Q: What is the target?

A: A DUF3240 domain-containing protein from Gammaproteobacteria, or possibly one domain of it. The design is an 82-residue minibinder.

Q: The target sequence is: MNENPLVQLTLAYPRPAERQLLADLLEIDPDLAGFTTLHAEGHGHGFARASVQEQVSGRAERALLLAVLPEDSARRLVEGLRMRLPSPEIAYWMSPIIEFGRIVE

And the starting binder is: MSLREELESSRREFRAAADEFRRSIERDGRLSEEQLRRADRYRDQAYELRERALAAGGELAALWKEVFKAMMEIIDVLVRNR

The two are predicted to dock like this:
Amino acid sequence: MNENPLVQLTLAYPRPAERQLLADLLEIDPDLAGFTTLHAEGHGHGFARASVQEQVSGRAERALLLAVLPEDSARRLVEGLRMRLPSPEIAYWMSPIIEFGRIVE
Amino acid sequence: MSLREELESSRREFRAAADEFRRSIERDGRLSEEQLRRADRYRDQAYELRERALAAGGELAALWKEVFKAMMEIIDVLVRNR
Repeated sequence: MNENPLVQLTLAYPRPAERQLLADLLEIDPDLAGFTTLHAEGHGHGFARASVQEQVSGRAERALLLAVLPEDSARRLVEGLRMRLPSPEIAYWMSPIIEFGRIVE
Repeated sequence: MSLREELESSRREFRAAADEFRRSIERDGRLSEEQLRRADRYRDQAYELRERALAAGGELAALWKEVFKAMMEIIDVLVRNR
């Protein structure tokens, strides 16, 4: 029996890519239920992959998308994104979830 | 071969491969190394066609979405039977 535990999928990406990223995620998994986005600002001159515009400004607008879902679903989303939105500026990681629940059911 | 013909051919090929792979899982519990290498080639094929189809737009971009769906059937098998 294949194990399919919950994971937290985190996607890190340039802020301008967010609209297309969200559209692609929903095309890959129309039943994607809940996720949270966080806006962030990248600082410094050490980012190897910063765009020309970001290099000129010295600032990079970043975002994170967080979702808790079964591991197979997270892997499916990543593979779909590789095909729909192939970008070296988008990174992902998965973290194991010890427990997930709602405070009130 | 025209872009349309490449897209239609890829859609058929990917759906046939998904069916083949499902049968291999049912029969053998696994995919062969050759099937896994083929899946990698199909992924690259879909990616290459994406650029051309989206640049063409219209019906060809819509057809690439069908190719993408067929490739996702293969990916479903790969992910669920890791």

Where do they meet?

A: Mainly on a helical stretch of the target from Glu71 to Arg84, with the following loop and a few residues nearby. The binder faces it with its second and third helices and its tail. All structures and binding changes here are computed, and none is confirmed by measurement. Each step mutates the binder and is compared with the reference, the best design so far.

Q: Does binding get worse or better with Met72→Trp?

A: Much worse, most likely. The binder's Met72, in the third helix, rests against the target's Arg76 and Gly80. With tryptophan, no reliable complex is predicted. Glycine lets a partner approach the target helix closely, and a rigid double ring probably cannot fit where flexible methionine does.

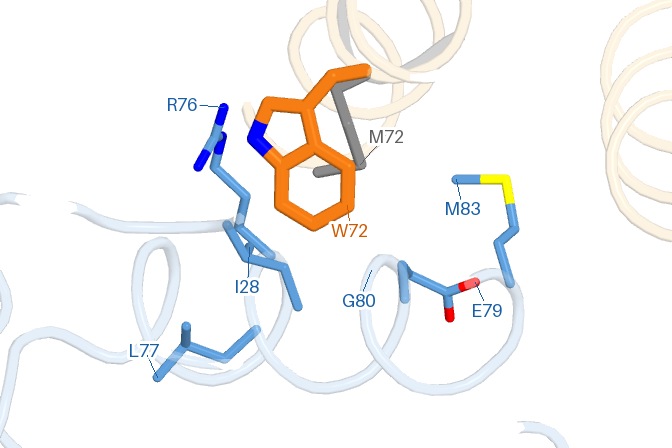
Met72→Trp overlaid on the earlier pose near the target's Arg76, Gly80 and Met83, with the old side chain gray, the new one orange and target residues blue. Each close-up shows one of several predicted models, with close polar atoms joined by dashes; only those that persist from model to model count as bonds in the text.

Q: Does Asp76→Arg/Val79→Gln disrupt association with the target?

A: Yes, severely, the prediction says. In the third helix, the binder's Asp76 forms a salt bridge with the target's Arg76, while Val79 touches the target's Asp72 and Arg75. The variant has no dependable pose. Setting arginine against arginine is a plausible cause, but the mutations cannot be judged separately.

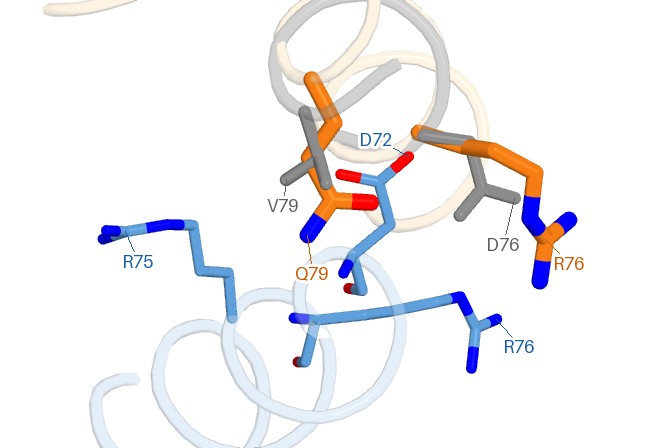
Asp76→Arg/Val79→Gln overlaid on the earlier pose beside the target's Asp72, Arg75 and Arg76.

Q: Does Arg50→Glu strengthen or weaken the complex?

A: It is predicted to weaken it greatly. From the second helix, the binder's Arg50 hydrogen-bonds to the backbone of the target's Met83 and Arg84 and lies against Arg84 and Pro86. Glutamate leaves the placement uncertain, perhaps because it cannot donate hydrogen bonds to the carbonyls at that helix end.

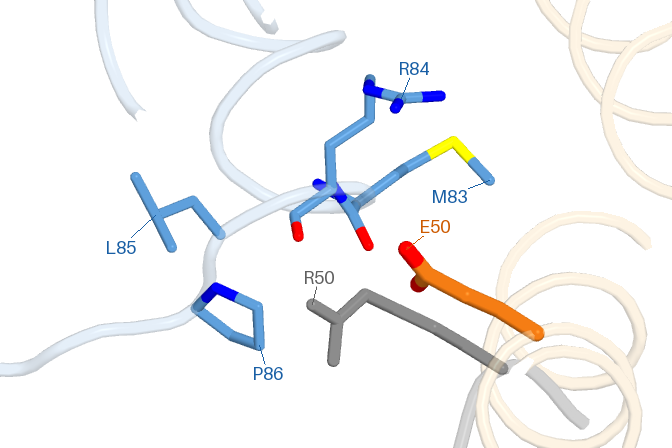
Arg50→Glu beside the target's Met83, Arg84 and Pro86.

Q: Is binding worse or better with Val79→Ile?

A: Better, most likely. Isoleucine keeps valine's contacts with the target's Asp72 and Arg75 and also reaches Arg76. Charged side chains have hydrocarbon stems, and the extra carbon probably covers these more fully. This variant becomes the reference.

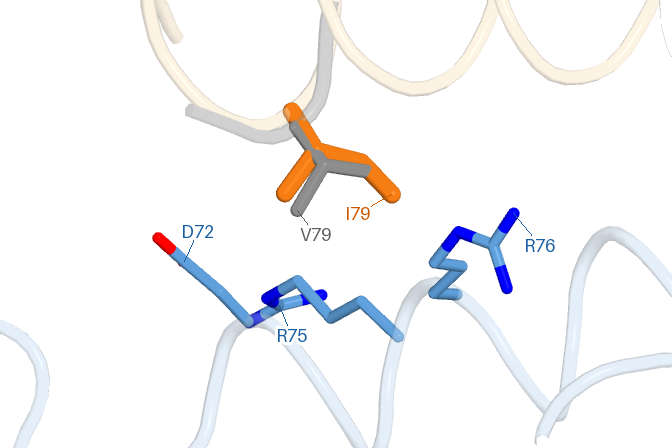
Val79→Ile beside the target's Asp72, Arg75 and Arg76.

Q: Does Arg30→Ser disrupt association?

A: No, predicted association is essentially unaffected. This is a loop position of the binder, where neither residue makes lasting contact with the target. The reference keeps Arg30.

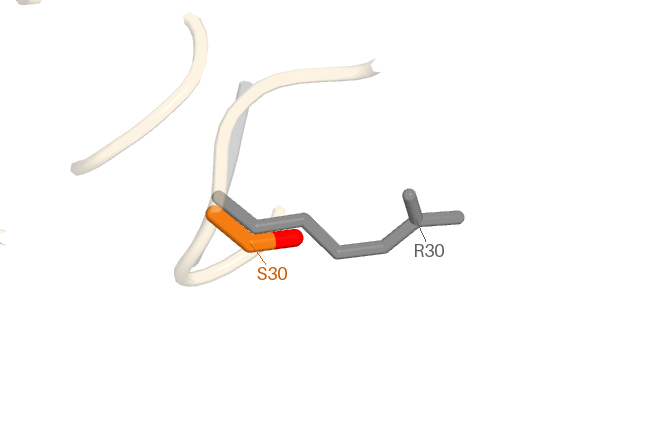
Arg30→Ser, with no target residue near enough to draw.

Q: Does Ile79→Leu strengthen or weaken the complex?

A: It weakens the modelled complex. Leucine still meets the target's Arg75 and Arg76 but loses Asp72. The two side chains are the same size, so shape seems to matter: isoleucine, like valine, branches next to the backbone, and both touch Asp72. Ile79 stays.

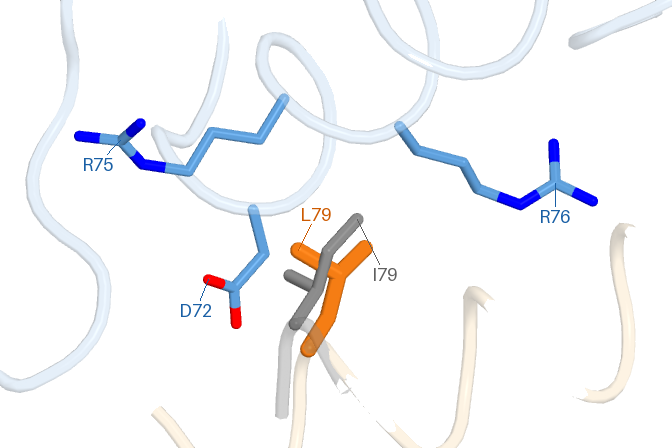
Ile79→Leu beside the target's Asp72, Arg75 and Arg76.

Q: Can you tell me whether binding gets worse or better with Phe68→Lys/Ile75→Val?

A: Far worse, most likely. Both sit in the binder's third helix. Phe68 lies across the target's Ile28, Gly80, Met83 and Arg84, and Ile75 meets the target's Glu79 and Met83. No convincing complex emerges. A charge on this largely nonpolar patch could be responsible, as could reduced packing from valine; this step cannot separate them.

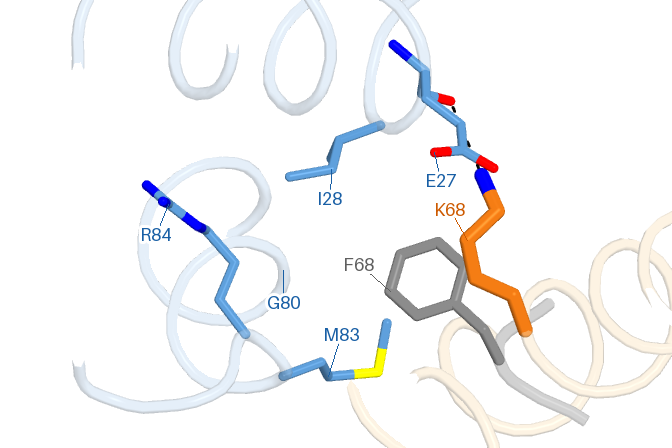
The Phe68→Lys mutation near the target's Ile28, Gly80, Met83 and Arg84.

Q: Does Arg82→Asn disrupt association?

A: Yes, association is predicted to suffer. In the reference, the binder's terminal Arg82 forms salt bridges with the target's Glu71 and Asp72 and leans on Arg75, despite their like charge. Short, neutral asparagine holds none of these contacts, suggesting that the salt bridges outweigh the repulsion.

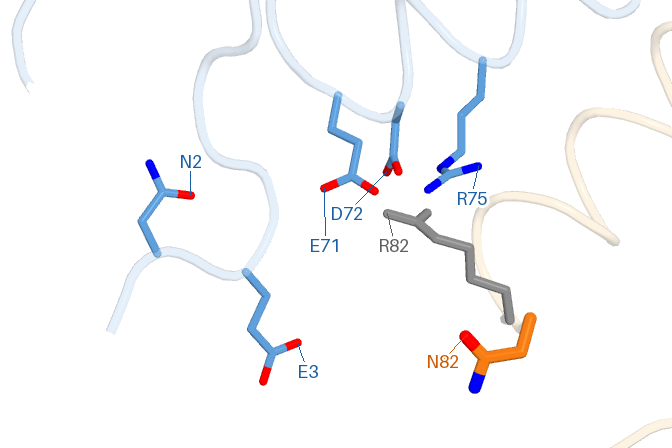
Arg82→Asn near the target's Glu71, Asp72 and Arg75.

Q: Does Tyr47→Val/Arg80→Ala strengthen or weaken the complex?

A: It strengthens it, by prediction. In the binder's second helix, Tyr47 rests on the target's Pro86, whereas valine meets Met83, a suitably nonpolar partner. In the third helix, Arg80 only grazes the target's Asn2 and Asp72, and alanine just brushes Asn2. The binder's Arg50 also loses its hydrogen bond to the Met83 backbone. Better packing or less positive charge near the target's arginines might help, but neither mutation can be credited alone. Both enter the reference.

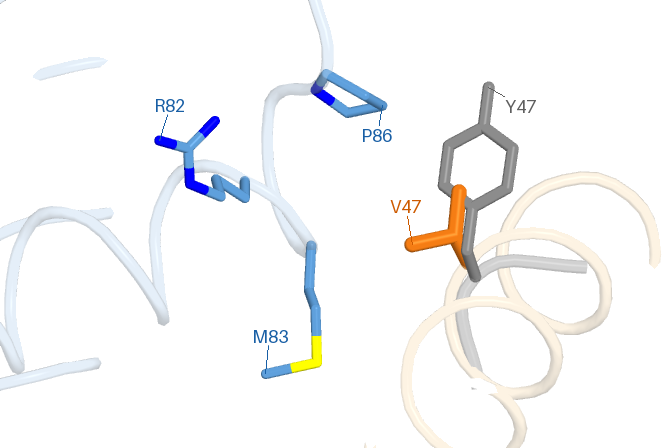
The Tyr47→Val mutation near the target's Arg82, Met83 and Pro86.

Q: Does binding get worse or better with Asp76→Gly?

A: Worse, most likely. The binder's aspartate both packs against the target's Arg76 and pairs with its charge, while glycine hardly reaches it. Losing the salt bridge is a likely cause, and glycine may also loosen the binder's helix.

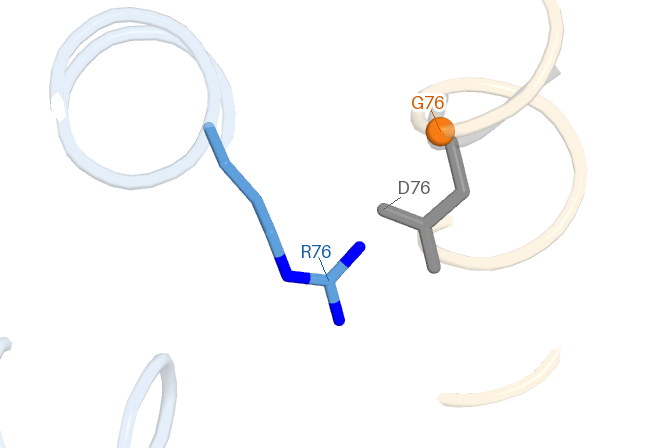
Asp76→Gly beside the target's Arg76.

Q: Does Phe68→Lys alone disrupt association?

A: Yes, predicted association is badly disrupted. The binder's Phe68 now covers the target's Gly80, Met83 and Arg84, and lysine again yields no trustworthy pose. It therefore does harm without Ile75→Val, presumably by putting a positive charge on a nonpolar surface beside Arg84.

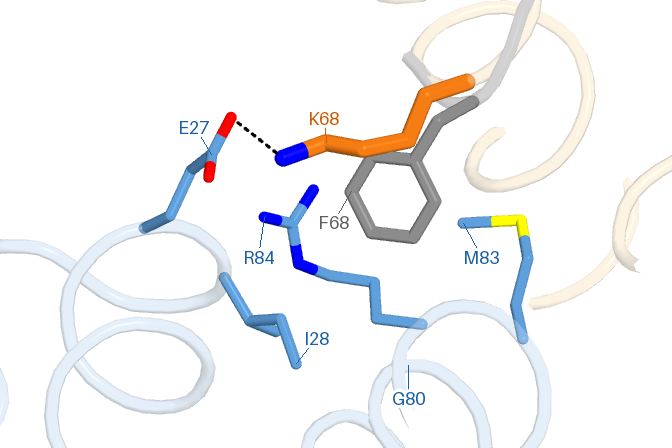
Phe68→Lys near the target's Gly80, Met83 and Arg84.

Q: Does Arg50→Phe strengthen or weaken the complex?

A: It weakens it sharply in the prediction. The ring still rests on the target's Arg84 but cannot make arginine's hydrogen bond to that residue's backbone. A salt bridge appears between the binder's Lys65 and the target's Glu27, yet does not compensate. Packing alone seems insufficient at position 50.

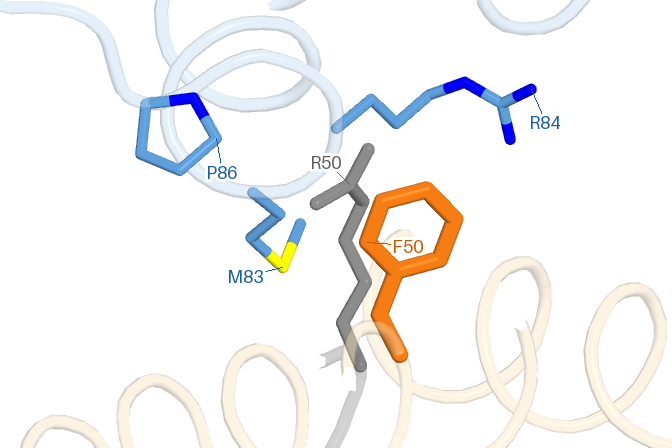
Arg50→Phe beside the target's Met83, Arg84 and Pro86.

Q: Is binding worse or better with Met72→Tyr?

A: Much worse, most likely. In this reference, the binder's Met72 nestles among the target's Arg76, Gly80 and Met83. Tyrosine, like tryptophan, gives no settled placement, which supports the idea that this space is too tight for a large ring.

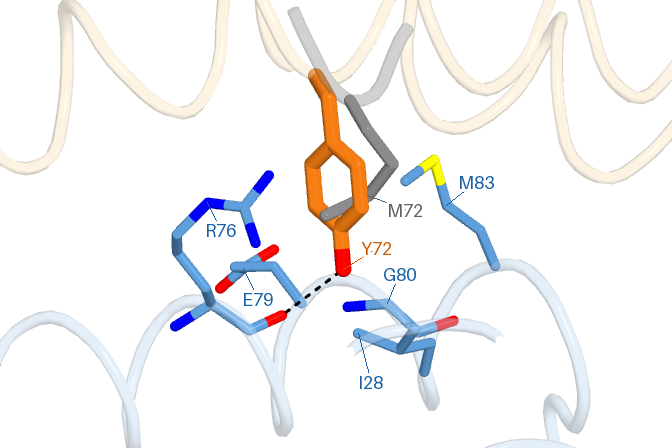
Met72→Tyr near the target's Arg76, Gly80 and Met83.

Q: Does Met72→Tyr/Arg82→Met disrupt association?

A: Yes, heavily, according to the model. No reliable complex forms. Besides replacing the binder's Met72, this removes the tail charge that pairs with the target's Glu71 and Asp72. Tyrosine alone already causes a large loss, so little can be learned about methionine at position 82.

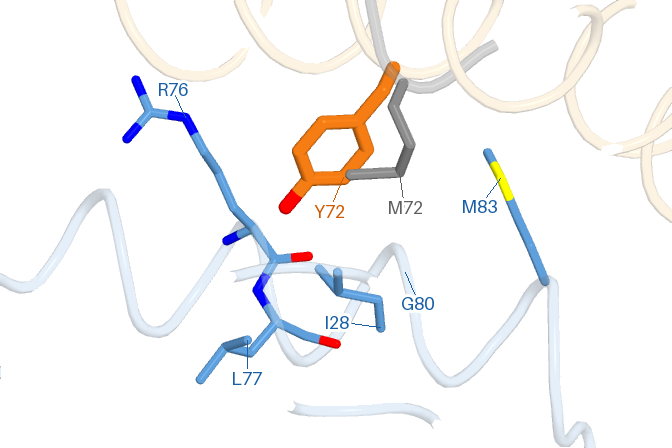
The Met72→Tyr mutation near the target's Arg76, Gly80 and Met83.

Q: Does Phe68→Val strengthen or weaken the complex?

A: It is predicted to strengthen it. Valine touches only the target's Arg84, giving up Gly80 and Met83, but other binder residues gain contacts: Arg50 with the target's Pro86, Trp64 with Met83, and Lys65 through a salt bridge with Glu27. A smaller side chain may let its neighbours settle closer while, unlike lysine, keeping the patch nonpolar. This becomes the reference.

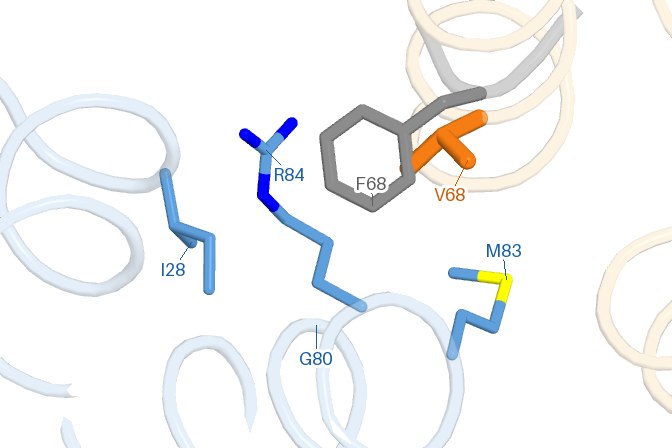
Phe68→Val near the target's Gly80, Met83 and Arg84.

Q: Does binding get worse or better with Ala61→Leu?

A: Most likely neither. This position in the binder's third helix has no persistent target contact with either residue. The binder's Val68 picks up a contact with the target's Met83, without clear benefit. The reference keeps Ala61.

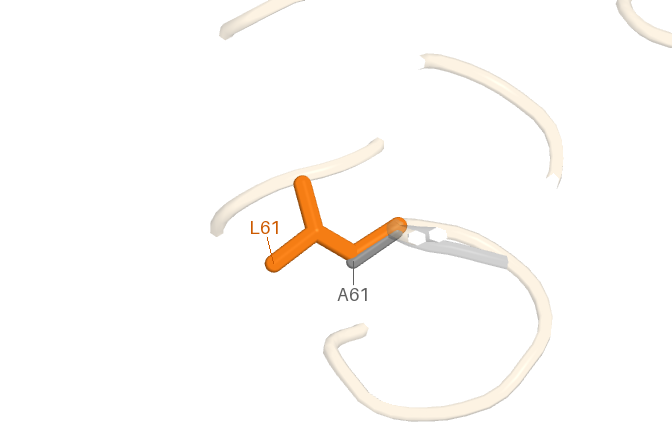
Ala61→Leu, with no target residue close enough to show.

Q: Does Arg43→Met/Arg82→Thr disrupt association?

A: Yes, a severe disruption is predicted. The binder's Arg43, in the second helix, lies against the target's Met83, and its Arg82 pairs with the target's Glu71 and Asp72. The variant cannot be placed with confidence. Losing the tail's salt bridges probably contributes, as with asparagine, but the share due to Arg43→Met is unknown.

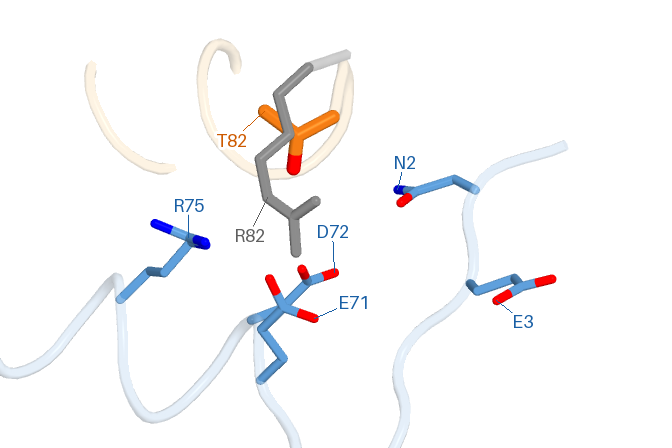
The Arg82→Thr mutation overlaid on the earlier pose near the target's Glu71, Asp72 and Arg75.

Q: Does Arg50→Lys strengthen or weaken the complex?

A: It greatly weakens the computed complex. Lysine keeps the charge and the hydrogen bond to the backbone of the target's Arg84, but no longer packs against Arg84 or Pro86. Taken with glutamate and phenylalanine, this suggests that the position needs hydrogen bonding and packing together, which arginine's flat guanidinium group can supply.

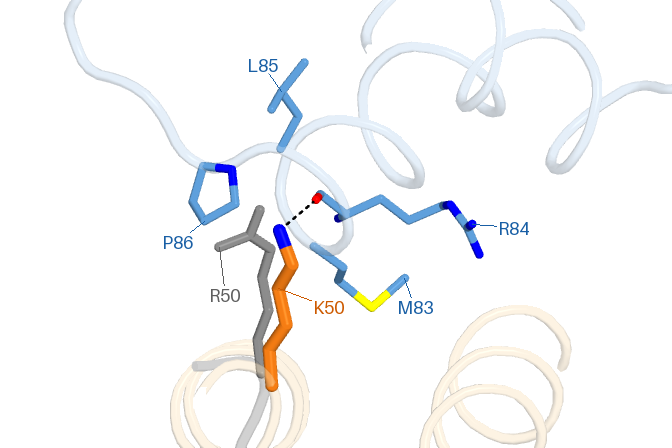
Arg50→Lys beside the target's Met83, Arg84 and Pro86.

Q: Which design is best overall?

A: The one carrying Tyr47→Val/Phe68→Val/Val79→Ile/Arg80→Ala. It is predicted to bind far better than the start, and its modelled interface is confident.

Its sequence is: MSLREELESSRREFRAAADEFRRSIERDGRLSEEQLRRADRYRDQAVELRERALAAGGELAALWKEVVKAMMEIIDVLIANR

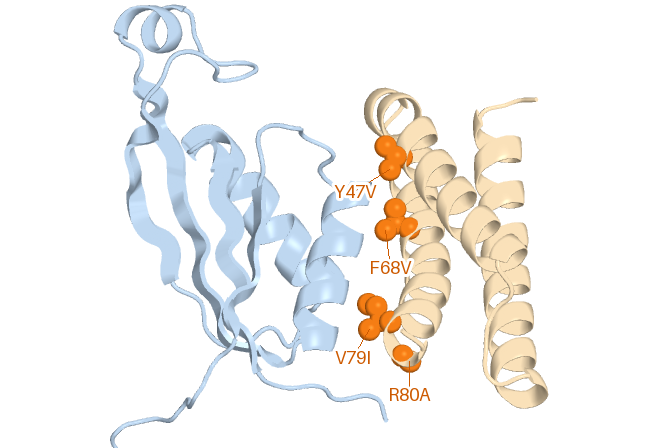
The final complex, with the target pale blue, the binder pale orange and the side chains that differ from the start as orange spheres.

Q: What does this target want from a binder?

A: The predictions favor a compact nonpolar centre with specific polar anchors around it. On the binder, that means flexible methionine at 72 over the target's Gly80, small nonpolar valine at 68 beside the target's Arg84, and isoleucine at 79 against the target's Asp72, Arg75 and Arg76. The binder's Arg43, Val47, Trp64 and Met71 gather around the target's Met83, and Ile75 meets the target's Glu79, though none is tested alone. Val47 and Ala80 are supported only as a pair.

The favored anchors are the binder's Arg50, which both bonds to and packs on the target's Arg84; its Asp76, opposite the target's Arg76; and its Arg82, reaching the target's Glu71 and Asp72. The salt bridge from the binder's Lys65 to the target's Glu27 may help, but it also appears in a much poorer variant.

On the binder, the predictions argue against large rings at 72, lysine at 68, leucine at 79, giving up the charges at 76 or 82, and replacing Arg50, even with lysine. The mutations at 30 and 61, away from the interface, make little predicted difference.